Shaping a minibinder against a methionine sulfoxide reductase

The target is a bacterial peptide-methionine (S)-S-oxide reductase, an enzyme that repairs oxidized methionine in proteins.

Target sequence: MSGAYENRKNIYQKIGFGGGCHWCTEAVFQSLKGVYKVEQGYISSIHENDYFSEAVLVYFDPKIIPLKDLIEIHLHTHNSTSNHSFRKKYRSAIYYFEQIEKQNIEIYLKELQKNLDASIITIVLEFNKFQASRDELLNYYQKNPNAPFCKKYIHPKLVFLKEKYTN

Starting binder, 81 residues: MSLKLKNLSKEELKKELKEGLKEDLEEVKEDLKKAGISKEEINELLPPEMIEMILSHPFLVESEEGEVYEFKPGKVKKLYQ

Predicted starting complex, target first:
């Protein structure tokens, strides 16, 4: 019996986020419905930002979770209004892959600024290169949920998101 | 929870959080060492500046009784239990 042919289009989008330590960022995005993959590592951009900084790549279904929601979550789960001295290692950034994404992200940031008391310092950057973390560093929260670091500094972020974005 | 939230001044609270975070990061360093990551790479991943970066972001602390507090520089707010 030649059977059913399944012709499914999996329409996924990819976006990069930096701004906190990549373990915290990894755990946050891995917790979200509509995100099917998170790659932990380092992202570089171009020109004055052509050096690597801690980041994640997020693969998501925009029909389940829109890009604007991912951006809002990122702004609230890292220090998106402080230009502290460690910003080379923890560059606060959103990395786009297509030029149209840049314009959309800039619009979303202006809209989201209205919900924050201080100015957003997160910058919108062109993706250049990704360098994955070593396997031993991946999924630290999932592997060690009871470690003191995870319980004290990561888990409460996830509880906050659950209260705000789930029912 | 390693922290008492009652009757602490802003400076005392920051000191307690900083010391607690140092201890917690030492456990992370041991986990990484057991996983075969070199001391040099561990120091790059978990530099002393990371403590100040973590403490500069509003973060949440959960007590053993399930109470959740939001710490902002200079402020503490109970969110829920």
């Amino acid at each position: 019996m030649s059977g059913a042919y399944e012709n499914r289009k999996n329409i996924y989008q990819k976006i990069g986020f930096g701004g906190g330590c990549h373990w915290c960022t990894e755990a946050v995005f891995q917790s979200l419905k509509g995100v099917y993959k998170v790659e932990q590592g380092y992202i570089s951009s171009i020109h004055e930002n052509d050096y690597f900084s801690e980041a994640v790549l997020v693969y998501f279904d925009p029909k389940i979770i829109p890009l604007k929601d991912l951006i809002e979550i990122h702004l609230h789960t890292h220090n998106s209004t402080s230009n502290h001295s460690f910003r080379k290692k923890y560059r606060s950034a959103i990395y786009y892959f297509e030029q149209i994404e840049k314009q959309n992200i800039e619009i979303y940031l202006k809209e989201l600024q209205k919900n924050l008391d201080a100015s957003i310092i997160t910058i919108v950057l062109e993706f250049n290169k990704f360098q994955a973390s070593r396997d031993e560093l991946l999924n630290y929260y999932q592997k060690n949920p009871n470690a003191p670091f995870c319980k004290k500094y990561i888990h409460p972020k996830l509880v906050f998101l659950k209260e705000k974005y789930t029912n | 929870m390693s922290l008492k939230l009652k009757n602490l001044s802003k400076e005392e609270l920051k000191k307690e959080l900083k010391e607690g975070l140092k201890e917690d990061l030492e456990e992370v360093k041991e986990d990484l060492k057991k996983a075969g990551i070199s001391k040099e790479e561990i120091n790059e991943l978990l530099p002393p500046e990371m403590i100040e970066m973590i403490l500069s972001h509003p973060f949440l602390v959960e007590s053993e009784e399930g109470e959740v507090y939001e710490f902002k520089p200079g402020k503490v707010k109970k969110l829920y239990q």

The site on the target includes the helical residues W23, L137, Y140, F149 and Y153, and loops bearing C21, N79 and F86. The binder meets it with three helices, their loops and a strand. All structures here are models, and every binding outcome is a prediction drawn from them, with nothing measured. Each mutant changes the binder and is compared with the working design, the best so far.

1. Is there a binding penalty or a bonus from L17Q/L32E? A predicted penalty. In the binder's first helix, L17 grazes target Y153, while L32 rests against target W23 and L137. The mutant has no reliable docked structure. A charge on that greasy patch is a plausible cause, though the two changes cannot be separated.

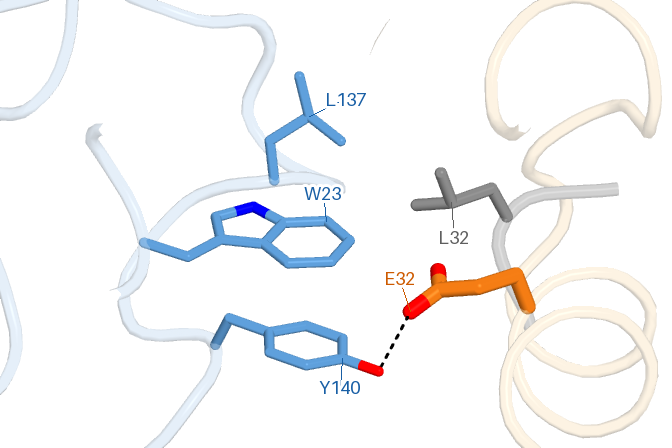
L32E near target W23, L137 and Y140, with the old side chain gray, the new one orange and target residues blue. These views use one predicted model apiece and draw its polar contacts as dashes; the text follows the consensus of the predictions, so the two can differ.

2. Suppose we introduce G20D/M50F: what happens to binding? It is predicted to increase, and this becomes the working design. In the third helix, M50 touches target C21, whereas F50 reaches F149 too, plausibly filling the hydrophobic surface better. Binder position 20 goes from brushing target Y153 to having no consistent partner. The contacts point toward F50, but neither change is tested alone.

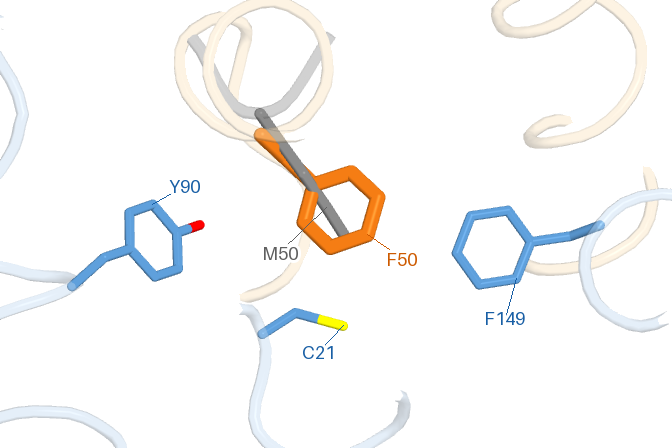
M50F with target C21, Y90 and F149.

3. What is the binding outcome of E27N? No meaningful shift is predicted, so we keep E27. This first-helix glutamate lies against target P148, which the shorter, neutral asparagine only skims. Neither the charge nor the close contact seems essential.

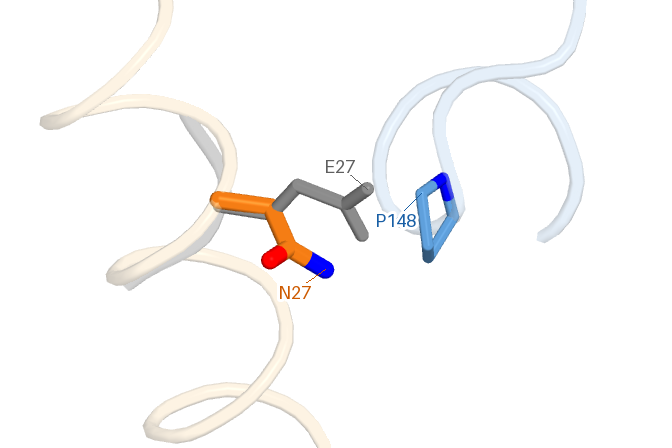
E27N beside target P148.

4. Is E27D/L46E a stronger binder than the working design? No, it is predicted to be far weaker, with no dependable pose. E27 starts out against target P148, and L46, in the loop after the second helix, lightly touches target W23. Since position 27 has already tolerated a shorter side chain, suspicion falls on the new charge beside the tryptophan.

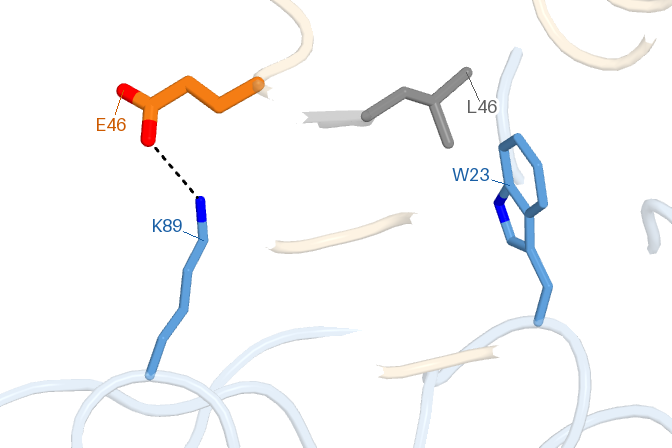
L46E with target W23 and K89.

5. If you tried L60W/L79Y, what would you anticipate? Essentially no change in predicted binding, and we keep neither. On the first strand, L60 contacts target P156 and K157, and tryptophan adds F160. Binder position 79, on the third strand, has no lasting contact before or after. Touching more of the target does not automatically help.

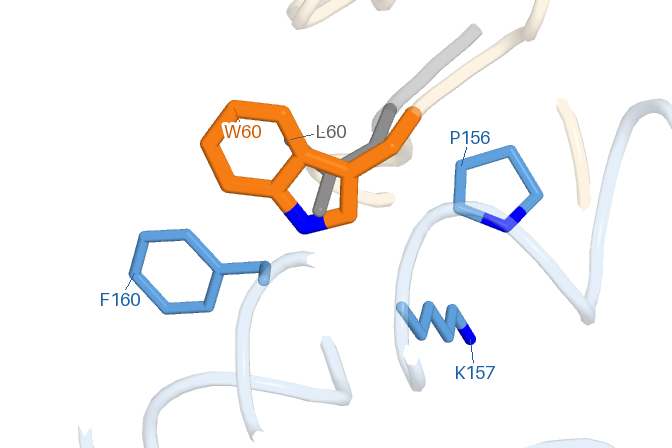
L60W with target P156, K157 and F160.

6. Would L5F/L45V be preferred over the working design? Yes, it is modelled to bind better, and both changes carry forward. Binder loop position 5 stays clear of the target. In the second helix, L45 contacts target L137, while the smaller valine touches both L137 and W23. Nearby, binder L32 picks up L137 too. A snugger hydrophobic cluster may explain the gain, though a contribution from F5 remains possible.

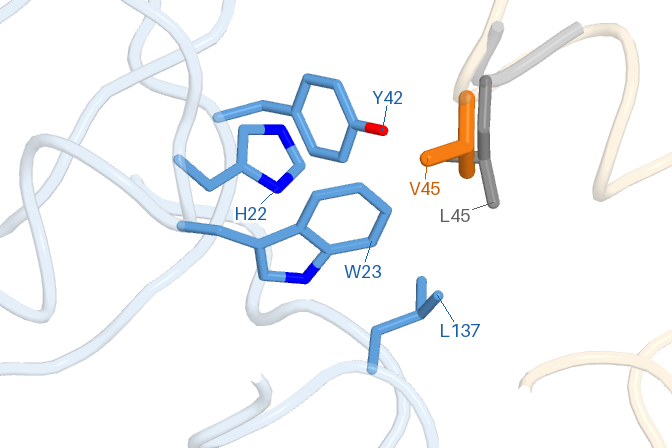
L45V with target H22, W23, Y42 and L137.

7. Does V28Y bring a penalty or a bonus? A large predicted penalty. From the first helix, V28 nestles among three target aromatics, W23, Y140 and F149. With tyrosine, the model finds no convincing placement for the binder. The space probably suits a compact side chain better than another ring.

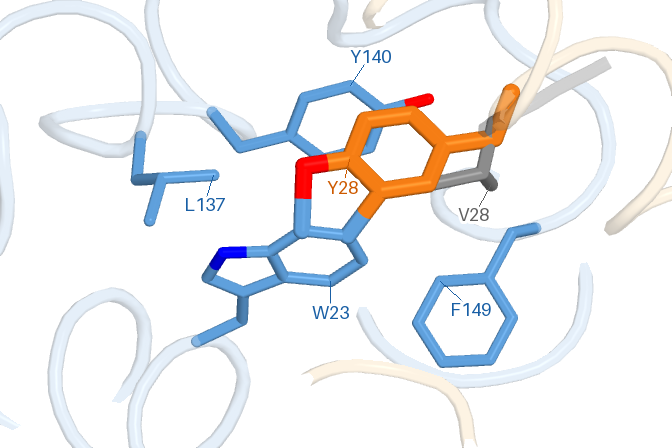
V28Y with target W23, L137, Y140 and F149.

8. Now we introduce I54T/L55I: what happens to binding? It is expected to decrease. Both positions lie in the third helix. I54 spans target C21, F149 and Y153, but threonine retains only Y153. L55's faint touch on that tyrosine also disappears with isoleucine. Lost hydrophobic packing is the likely cost, perhaps mostly at position 54.

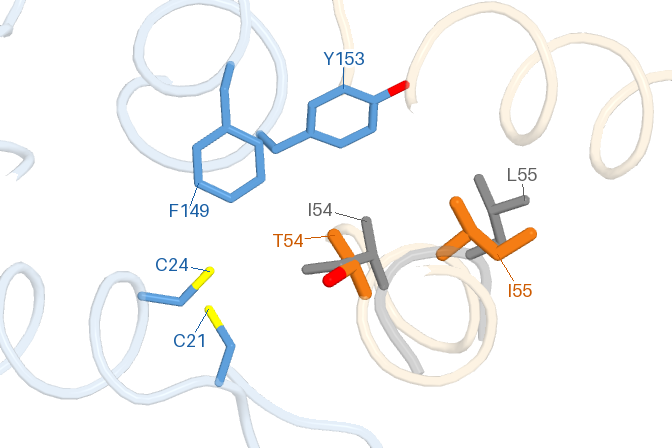
I54T/L55I with target C21, C24, F149 and Y153.

9. What is the binding outcome of L46Y/P47R? A large predicted reduction, with no trustworthy pose. In the working design, these loop residues lean on target W23 and K89, respectively. Tyrosine adds bulk, while arginine removes proline's backbone constraint and could bring a positive charge up to the lysine. Either might be responsible, though both mutants that replace L46 fare badly.

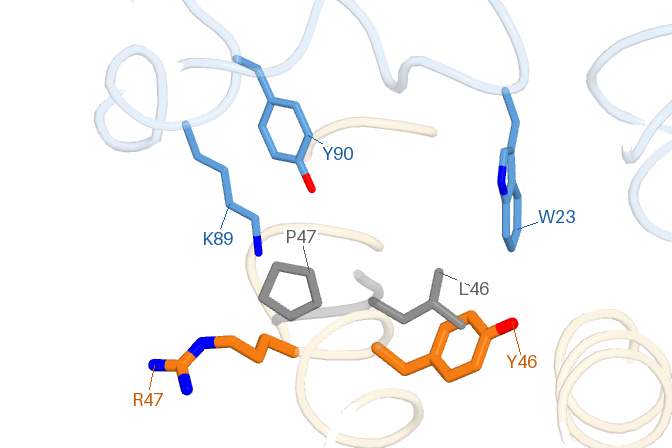
L46Y/P47R with target W23, K89 and Y90.

10. Is L60H a stronger binder than the working design? No, the two are predicted to be equivalent, and leucine stays. Histidine loosens this strand position's contact with target P156, and binder H57 loses a hydrogen bond to the backbone of target H78. Taken with the tryptophan mutant, this suggests that position 60 is permissive.

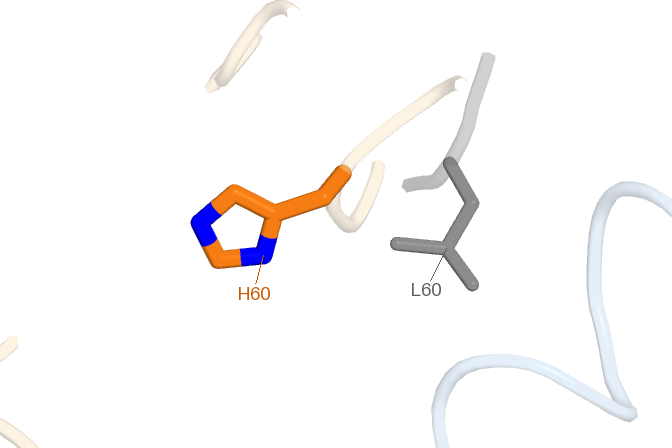
L60H, with the old binder laid onto the new pose and no target residue close enough to draw.

11. What would you anticipate from V28W/H57Q? A steep decline in predicted binding. Tryptophan keeps valine's three aromatic partners, but binder D24, D31 and L32 lose contacts with target F149, Y140 and W23, respectively, as though the ring props the helix away. In the loop after the third helix, glutamine trades H57's contacts along target H76 to N79 for a hydrogen bond to K157. Crowding at position 28 fits the tyrosine result, but both changes may hurt.

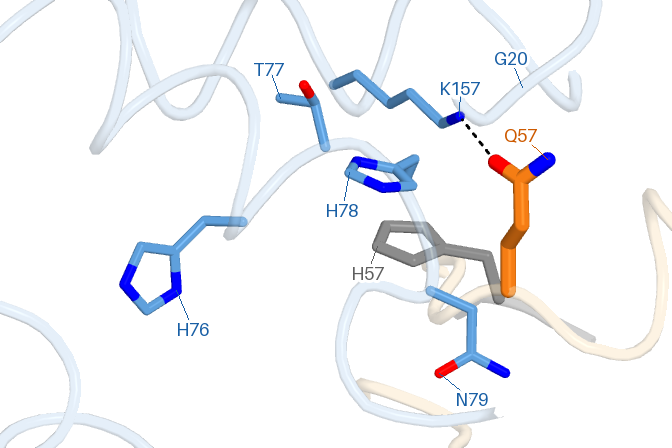
H57Q with target G20, H76, T77, H78, N79 and K157.

12. Would F50N be preferred over the working design? No, the working design is predicted to bind far better. F50 now sits against target C21, W23 and F149. Asparagine gives up all three and merely brushes K89 and Y90. This single change argues that position 50 needs a substantial nonpolar side chain.

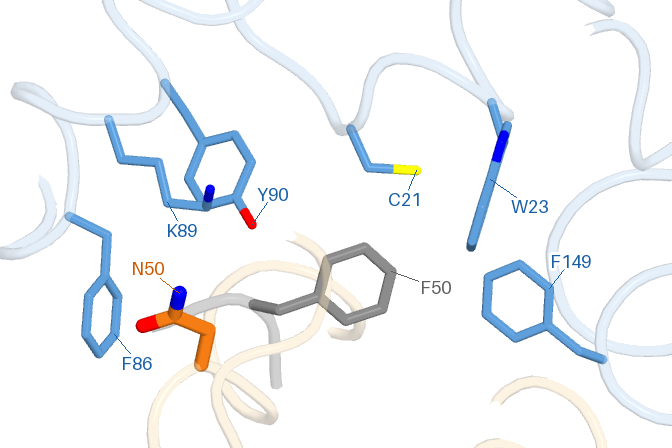
F50N with target C21, W23, F86, K89, Y90 and F149.

13. Any penalty or bonus from D24E/M53F? The prediction is a penalty. In the first helix, glutamate preserves D24's salt bridge to target K152 and its contact with P148, but loses F149. In the third, phenylalanine meets the same target residues as M53: G20, C21, F86 and Y90. A rigid ring may fit less comfortably than flexible methionine, but these similar contacts do not settle the cause.

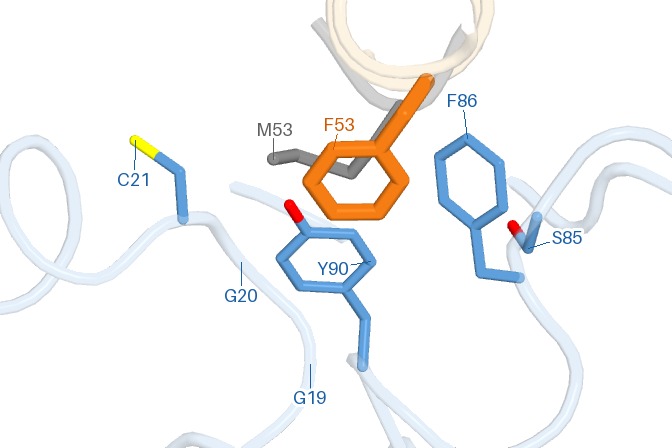
M53F with target G19, G20, C21, S85, F86 and Y90.

14. If we introduce E62M, what happens to binding? It is predicted to increase greatly, giving a new working design. On the first strand, E62 has no regular target partner. Methionine lies against target K152, H155 and P156, and its backbone hydrogen-bonds to that of K152. Binder L55 and V61 also gain contact with target Y153, although H57 loses some of its contacts. A flexible nonpolar side chain apparently lets the strand settle against this helical surface.

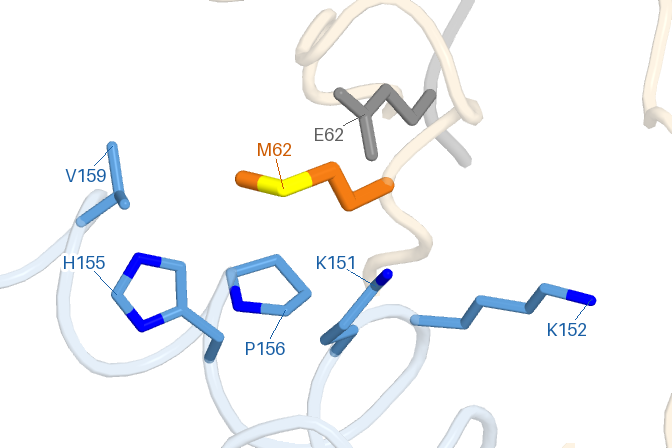
E62M with target K151, K152, H155, P156 and V159, the old binder laid onto the new pose.

15. What is the binding outcome of L21Q? A large reduction, the model predicts. In the first helix, L21 presses against target F149 and Y153. Glutamine keeps Y153 and even hydrogen-bonds to it, but loses F149, and binder D31 and M53 shed contacts too. The new bond seems poor compensation for leucine's hydrophobic fit.

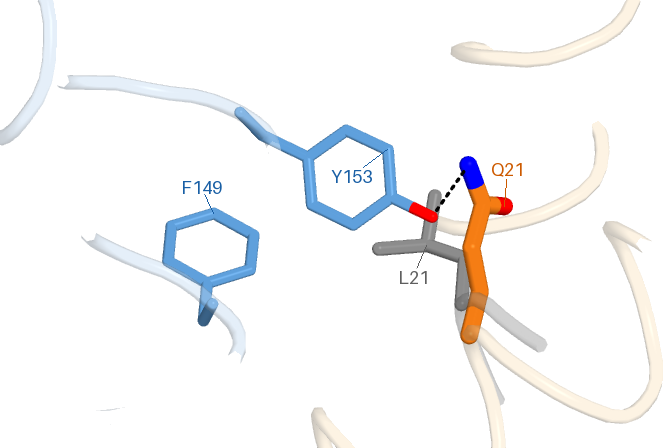
L21Q with target F149 and Y153.

16. Is L21P a stronger binder than the working design? No, it is computed to be much weaker. Proline loses target F149, scarcely reaches Y153 and may distort the helix. The binder shifts, bringing its F5 against target L158 and K162 while losing contacts with target N79. Both replacements for L21 give up F149, suggesting a shared cause.

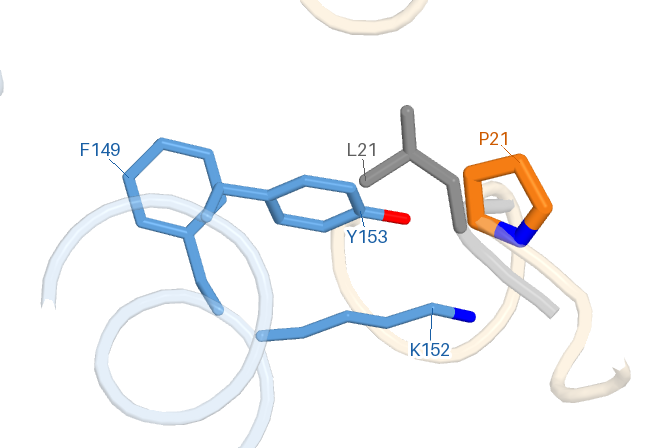
L21P with target F149, K152 and Y153.

17. If you tried L79V, what would you anticipate? Essentially unchanged predicted binding, so leucine stays. This third-strand residue only grazes target F160. Valine loses that touch, while binder Y80 gains one with target V159. Position 79 appears peripheral.

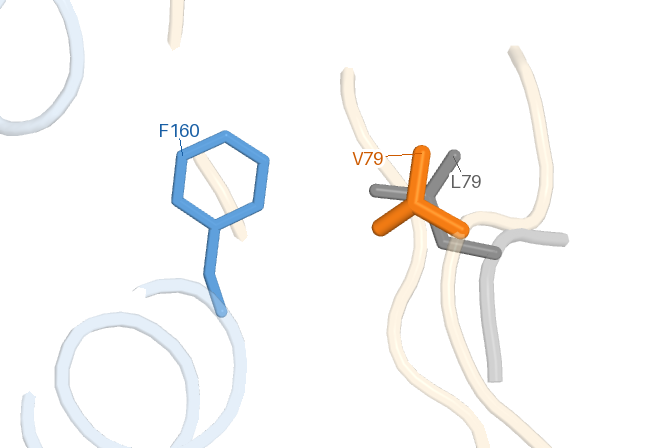
L79V beside target F160.

The best design overall is mutant 14, carrying L5F/G20D/L45V/M50F/E62M. It is predicted to bind far better than the starting binder, with a confidently modelled interface.

Final sequence: MSLKFKNLSKEELKKELKEDLKEDLEEVKEDLKKAGISKEEINEVLPPEFIEMILSHPFLVMSEEGEVYEFKPGKVKKLYQ

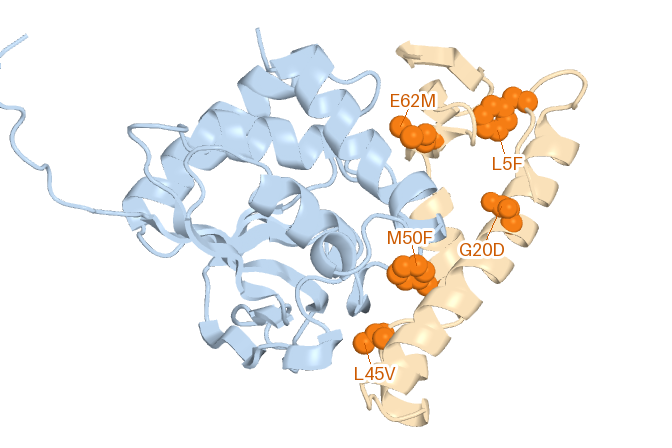
The final complex, with the target pale blue, the binder pale orange and side chains that differ from the start as orange spheres.

So what does this target want? The predictions favor closely fitted nonpolar side chains over its aromatic surface. The clearest evidence supports binder L21 against target F149 and Y153, compact V28 among W23, Y140 and F149, F50 against C21 and F149, and M62 along K152, H155 and P156. Paired changes give more tentative support to binder L32, V45 and L46 around target W23 and L137, P47 against K89, flexible M53 beside F86 and Y90, and I54 against F149 and Y153.

Around this core, binder D20 and D24 form modelled salt bridges with target K152, though their separate worth is untested. Binder positions 27, 60 and 79 tolerate some variety without predicted gain. The predictions discourage polar replacements in the core, large rings at position 28 and proline at 21, and they favor a good fit over simply adding bulk or a hydrogen bond.